The target, an HPt domain-containing protein from Gammaproteobacteria, poses a mixed chemical problem. Its largely helical site sets oily leucines among serines, threonines and positively charged side chains, so a binder must cover nonpolar surface without stranding polar groups. All structures and binding changes here come from computation, not from laboratory measurement.

Target sequence: MTENNAAAFDKNAFNTLLGSDDASSLSPLFDRALESLTQFVNADNFDYSQLEFDAHKLKTTCTQLGVKRLANVFLSLEHAAAQGDAARCDALIRMLKSEFAQIQDSLRRHSELLMREAKPSS

Starting minibinder: SPERKAQLEELVIFLLNVFGEDKAEGGLTPTQLADARLYYRVQRRRLASFGPSRPLERLRRLIEAA

Each trial edits the working design, the best binder so far. Residues belong to the binder unless labelled as the target's.

## Trial 1: Phe19 and Arg46

Q: Do Phe19 to Val and Arg46 to Thr together improve binding?

A: No, predicted binding declines. Phe19 grazes target Leu29, and Arg46 hydrogen-bonds to the backbone of target Thr16 and Leu17. Shorter side chains may not reach, but the variant cannot be placed reliably, and neither edit can be singled out.

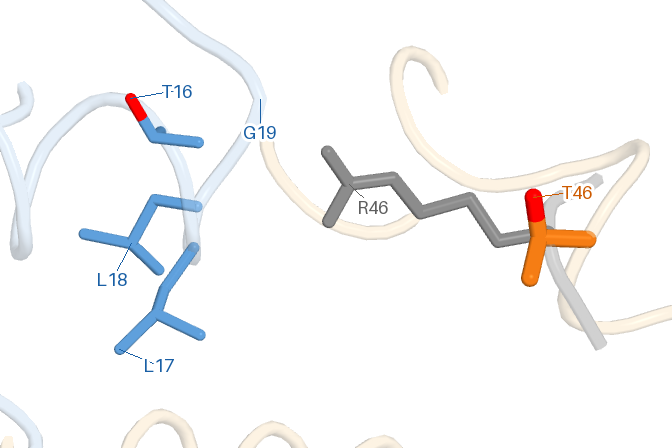
Arg46 to Thr, overlaid on the earlier pose near target Thr16 and Leu17, with the old side chain gray, the new one orange and target residues blue. The close-ups each come from a single predicted structure, whose polar contacts are dashed; the text follows the consensus of the predictions, so the two can differ.

## Trial 2: Glu21

Q: Suppose Glu21 to Arg is introduced. What happens to binding?

A: It is predicted to weaken. Glu21 forms a salt bridge with target Arg32. The variant's position is uncertain, but reversing the charge plausibly turns attraction into repulsion.

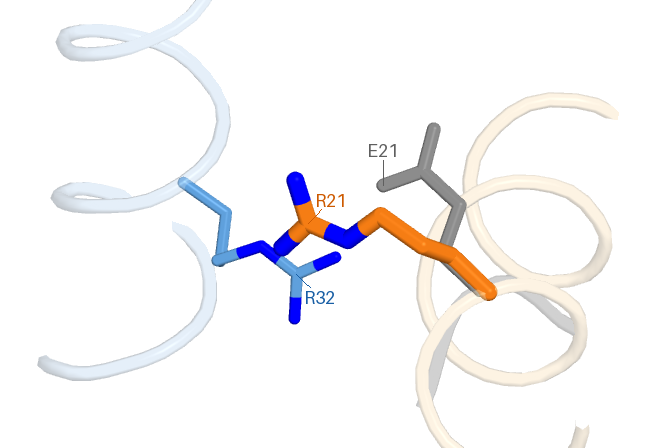
Glu21 to Arg, overlaid on the earlier pose beside target Arg32.

## Trial 3: Phe14

Q: Is Phe14 to Tyr predicted to improve on the working design?

A: No, it is a step backward. The binder's ring rests against target Phe14, Leu29, Ala33 and Gln64. An added hydroxyl may be hard to bury in this mostly nonpolar spot, though no dependable structure shows it.

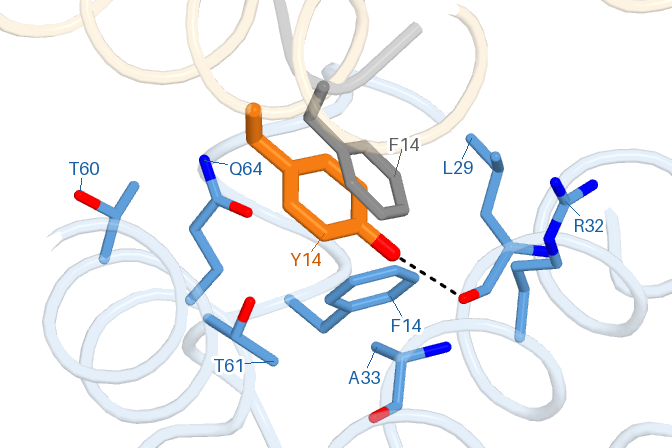
Phe14 to Tyr among target Phe14, Leu29, Ala33 and Gln64.

## Trial 4: Tyr39

Q: Is the Tyr39 to Val variant likely to gain or lose affinity?

A: It is expected to lose affinity. Tyr39, on the second helix, lies against target Leu18, Ser20, Ser25 and Leu29 and hydrogen-bonds to target Ser25. Valine lacks both the reach and the hydroxyl, perhaps explaining why no clear binding arrangement emerges.

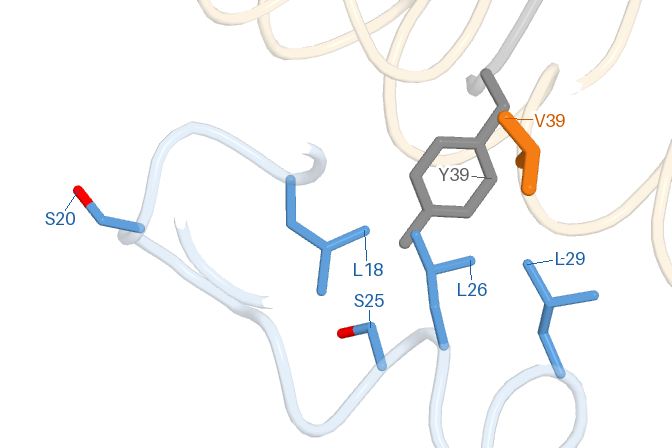
Tyr39 to Val near target Leu18, Ser20, Ser25 and Leu29.

## Trial 5: Leu38

Q: What does Leu38 to Val do to binding?

A: It weakens modelled binding and leaves the complex uncertain. Leu38 only brushes target Ser25, so the contacts do not explain the loss.

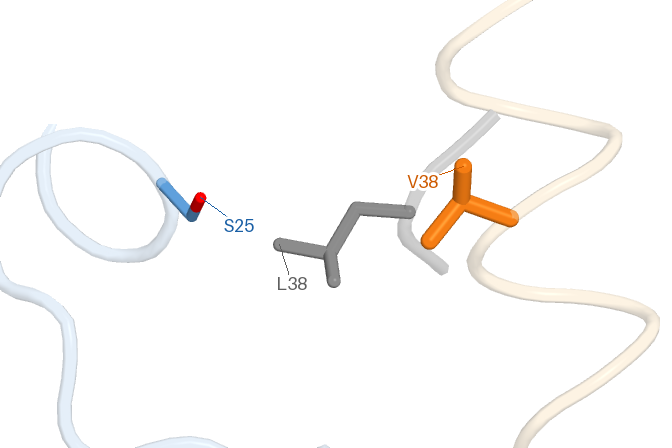
Leu38 to Val beside target Ser25.

## Trial 6: Gln43

Q: Is Gln43 to Glu harmful or helpful?

A: Harmful, by prediction. Gln43 lightly touches target Leu17 and Leu18. A negative charge may be unwelcome beside them, but the variant's placement is too doubtful to tell.

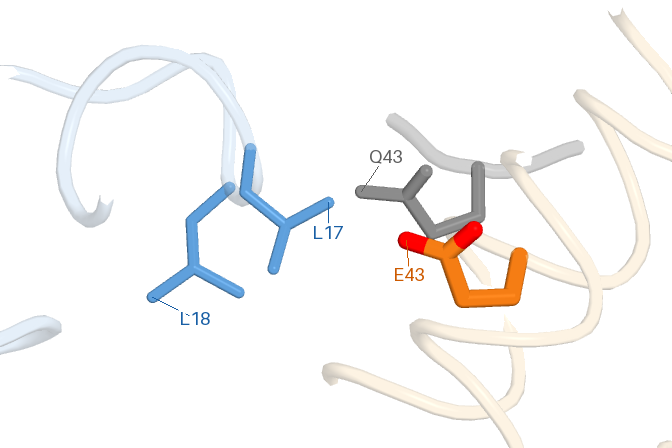
Gln43 to Glu near target Leu17 and Leu18.

## Trial 7: Asp22

Q: Compared with the working design, does Asp22 to Trp improve binding?

A: Yes, predicted binding improves greatly. Asp22's salt bridge with target Arg32 gives way to a broad ring lying against target Pro28, Leu29 and Arg32, while Glu25 takes up a bridge to that arginine. The likely benefit is covering nonpolar surface while keeping the charge paired.

Elsewhere, Phe14 trades target Leu29 for target Thr61, and Leu15 reaches target Leu18. Trp22 is carried forward.

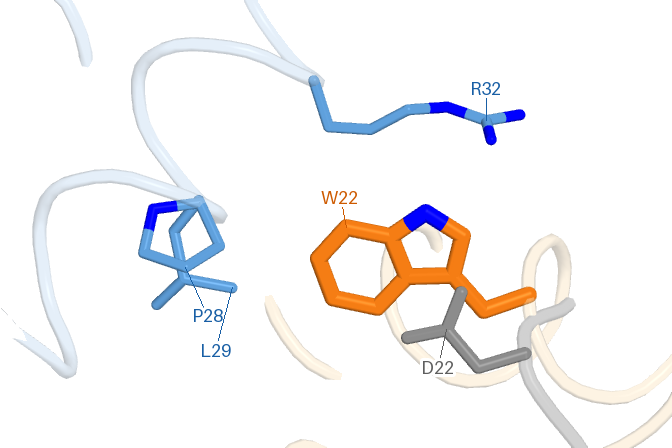
Asp22 to Trp beside target Pro28, Leu29 and Arg32.

## Trial 8: Asp35 and Leu38

Q: Suppose Asp35 to Ile and Leu38 to Phe are introduced. What happens to binding?

A: It is expected to improve. Asp35 meets only target Ser25, whereas isoleucine also reaches target Pro28 and Leu29, suitably nonpolar partners. Phe38 replaces a faint contact with target Ser25 by settling against target Ser20. Tyr39 gains a hydrogen bond to target Ser20, and Leu11 leaves target Leu17. Both edits are kept, their separate contributions unknown.

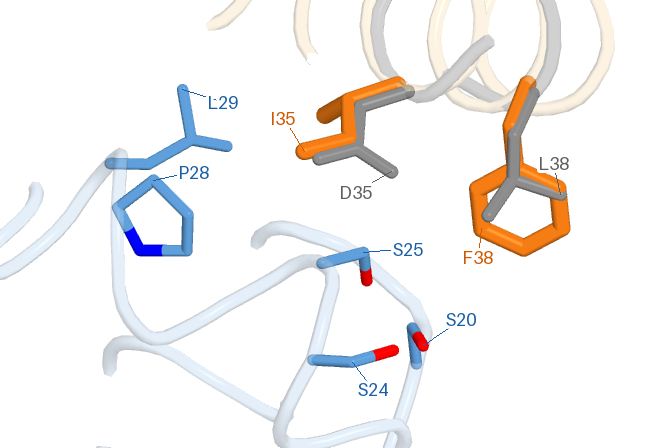
Asp35 to Ile and Leu38 to Phe near target Ser20, Ser25, Pro28 and Leu29.

## Trial 9: Glu25 and Arg46

Q: Is Glu25 to Met with Arg46 to Val predicted to be an improvement?

A: No, it is a large step backward. The edits remove the side chains that form a salt bridge with target Arg32 and a hydrogen bond to the backbone of target Leu17. No trustworthy complex results, and either edit could be responsible.

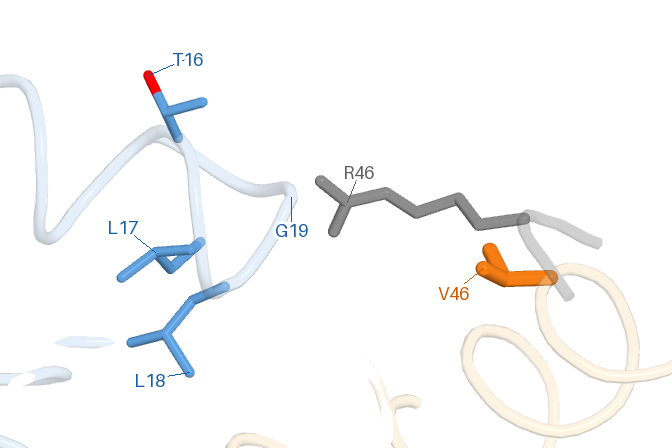
Arg46 to Val near target Thr16 through Gly19.

## Trial 10: Val18

Q: Is the Val18 to Ala variant likely to gain or lose affinity?

A: It loses computed affinity. Valine sits against target Leu29 and Arg32, which alanine scarcely reaches. Leu15 picks up target Leu29, apparently without making up for the lost packing.

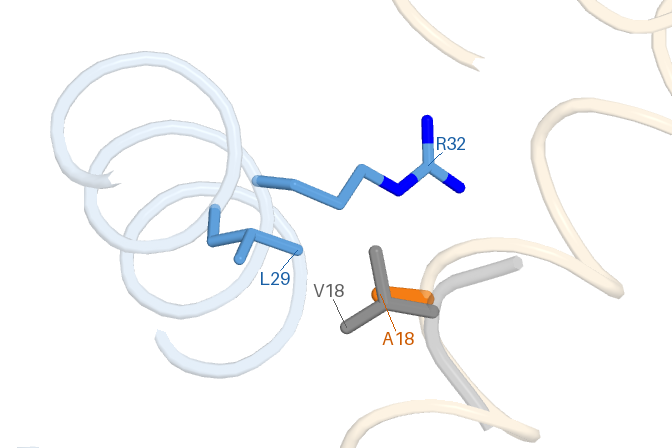
Val18 to Ala beside target Leu29 and Arg32.

## Trial 11: Glu21

Q: What does Glu21 to Phe do to binding?

A: It sharply weakens predicted binding. In the working design, Glu21 forms salt bridges with target Arg32 and Lys57. Phenylalanine touches target Arg32 and Ser36 but pairs with neither charge, and Glu25 ends up near the like-charged target Glu35. Together with the arginine result, this suggests that position 21 needs its negative charge.

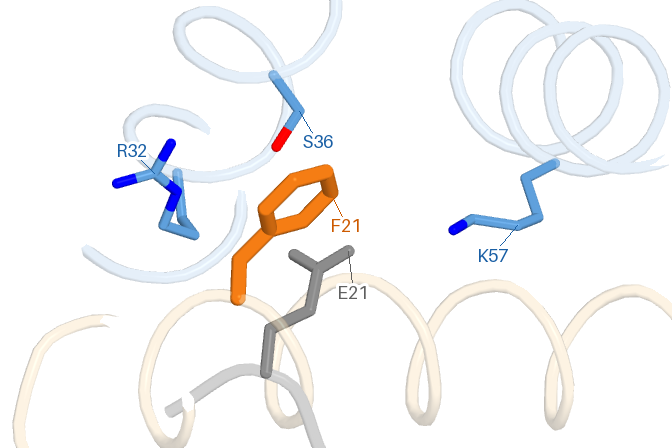
Glu21 to Phe near target Arg32, Ser36 and Lys57.

## Trial 12: Glu10 and Trp22

Q: Is Glu10 to Asp with Trp22 to Tyr harmful or helpful?

A: Very harmful, as modelled. Tyr22 keeps target Arg32 but loses target Pro28 and Leu29. Asp10 still skims target Thr60 and Gln64 but no longer target Lys59 and Thr63, while Leu11 regains target Leu17. The smaller ring may matter, though its effect is not isolated.

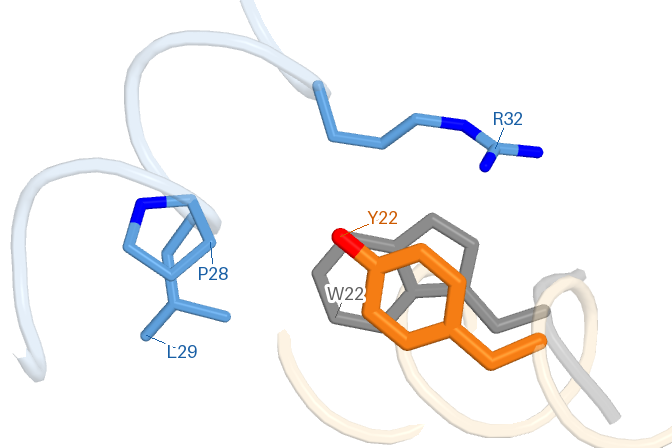
Trp22 to Tyr beside target Pro28, Leu29 and Arg32.

## Trial 13: Leu11 and Trp22

Q: Do Leu11 to Gln and Trp22 to Gln improve on the working design?

A: No, predicted binding declines steeply. Position 11 shifts from target Leu18 and Gln64 to target Leu17. Gln22 loses target Pro28 and Leu29 and hardly meets target Arg32, against which Glu21 also stops packing. Both edits put polar amides beside leucines, so both may contribute.

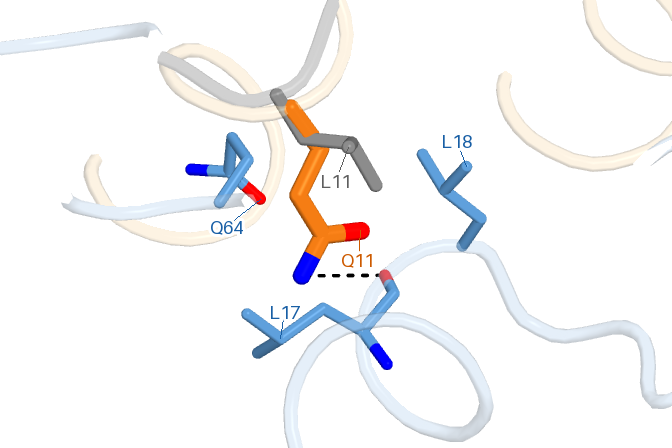
Leu11 to Gln near target Leu17, Leu18 and Gln64.

## Trial 14: Arg46

Q: Suppose Arg46 to Ala is introduced. What happens to binding?

A: Little change is predicted. Alanine gives up the hydrogen bond to the backbone of target Leu17 and makes no lasting contact, while Leu15 gains target Leu29. That bond seems dispensable, so the earlier losses involving Arg46 may reflect the accompanying edits, or the poorer fit of branched threonine and valine in a helix. The working design keeps Arg46.

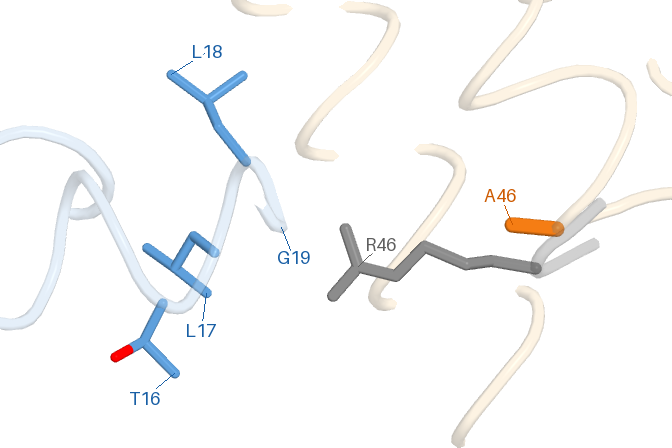
Arg46 to Ala near target Thr16 through Gly19.

## Trial 15: Leu11

Q: Is Leu11 to Ala predicted to be an improvement?

A: Yes, a large one. Leucine presses against target Leu18 and Gln64, whereas alanine merely grazes them and target Leu17. Yet Phe14 gains target Leu18, Leu15 gains target Leu29, and Val42 gains target Gly19. A small side chain may let its neighbours settle closer, room that glutamine would not offer. Ala11 is carried forward.

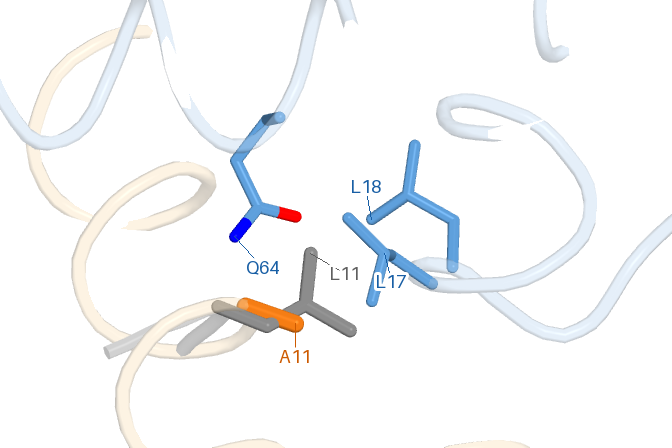
Leu11 to Ala near target Leu17, Leu18 and Gln64.

## Trial 16: Leu15 and Gln43

Q: Is Leu15 to Arg with Gln43 to Met likely to gain or lose affinity?

A: A large loss is expected. Leu15 nestles against target Leu18 and Leu29, and Gln43 now hydrogen-bonds to the backbone of target Leu18. Burying a charge and removing that bond could each be costly, but the variant has no reliable placement.

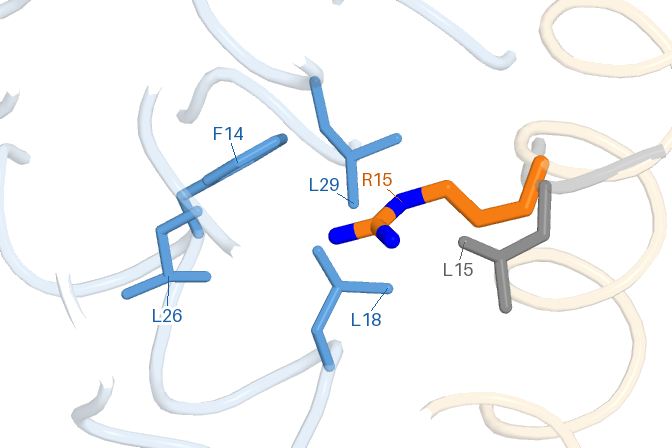
Leu15 to Arg, overlaid on the earlier pose among target Phe14, Leu18, Leu26 and Leu29.

## What the target wants

The best design ranks far above the start in predicted binding, and its interface is modelled with confidence. It carries Leu11 to Ala, Asp22 to Trp, Asp35 to Ile and Leu38 to Phe.

Final sequence: SPERKAQLEEAVIFLLNVFGEWKAEGGLTPTQLAIARFYYRVQRRRLASFGPSRPLERLRRLIEAA

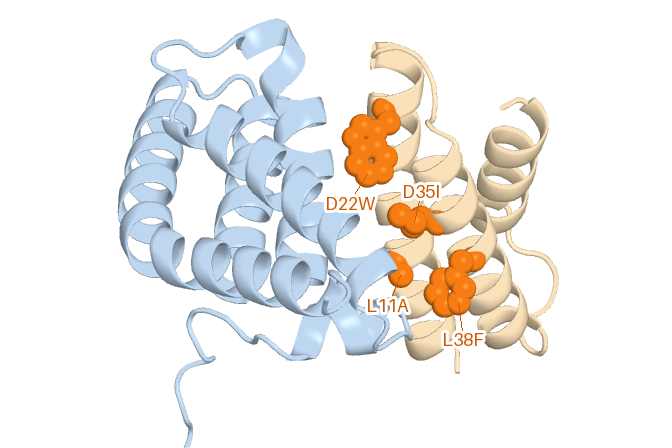
The final complex, with the target pale blue, the binder pale orange and side chains that differ from the start as orange spheres.

The predictions favor a nonpolar core on the first helix: Phe14, Leu15 and Val18 cover the patch around target Leu18 and Leu29, beside a small Ala11, while a broad Trp22 spans target Pro28, Leu29 and Arg32. Acids suit the edge, where Glu21 pairs with target Arg32 and Lys57, and Glu25 with the same arginine.

On the second helix, they favor Tyr39 for both packing and hydrogen bonds, nonpolar Ile35 and Phe38 as a pair, and neutral glutamine over glutamate at 43. Position 46 tolerates alanine.

They disfavor removing the negative charge at 21, adding a hydroxyl at 14, and shrinking 18, 38 or 39. Smaller residues at 22 and a charge at 15 also look risky, although that evidence comes only from paired edits.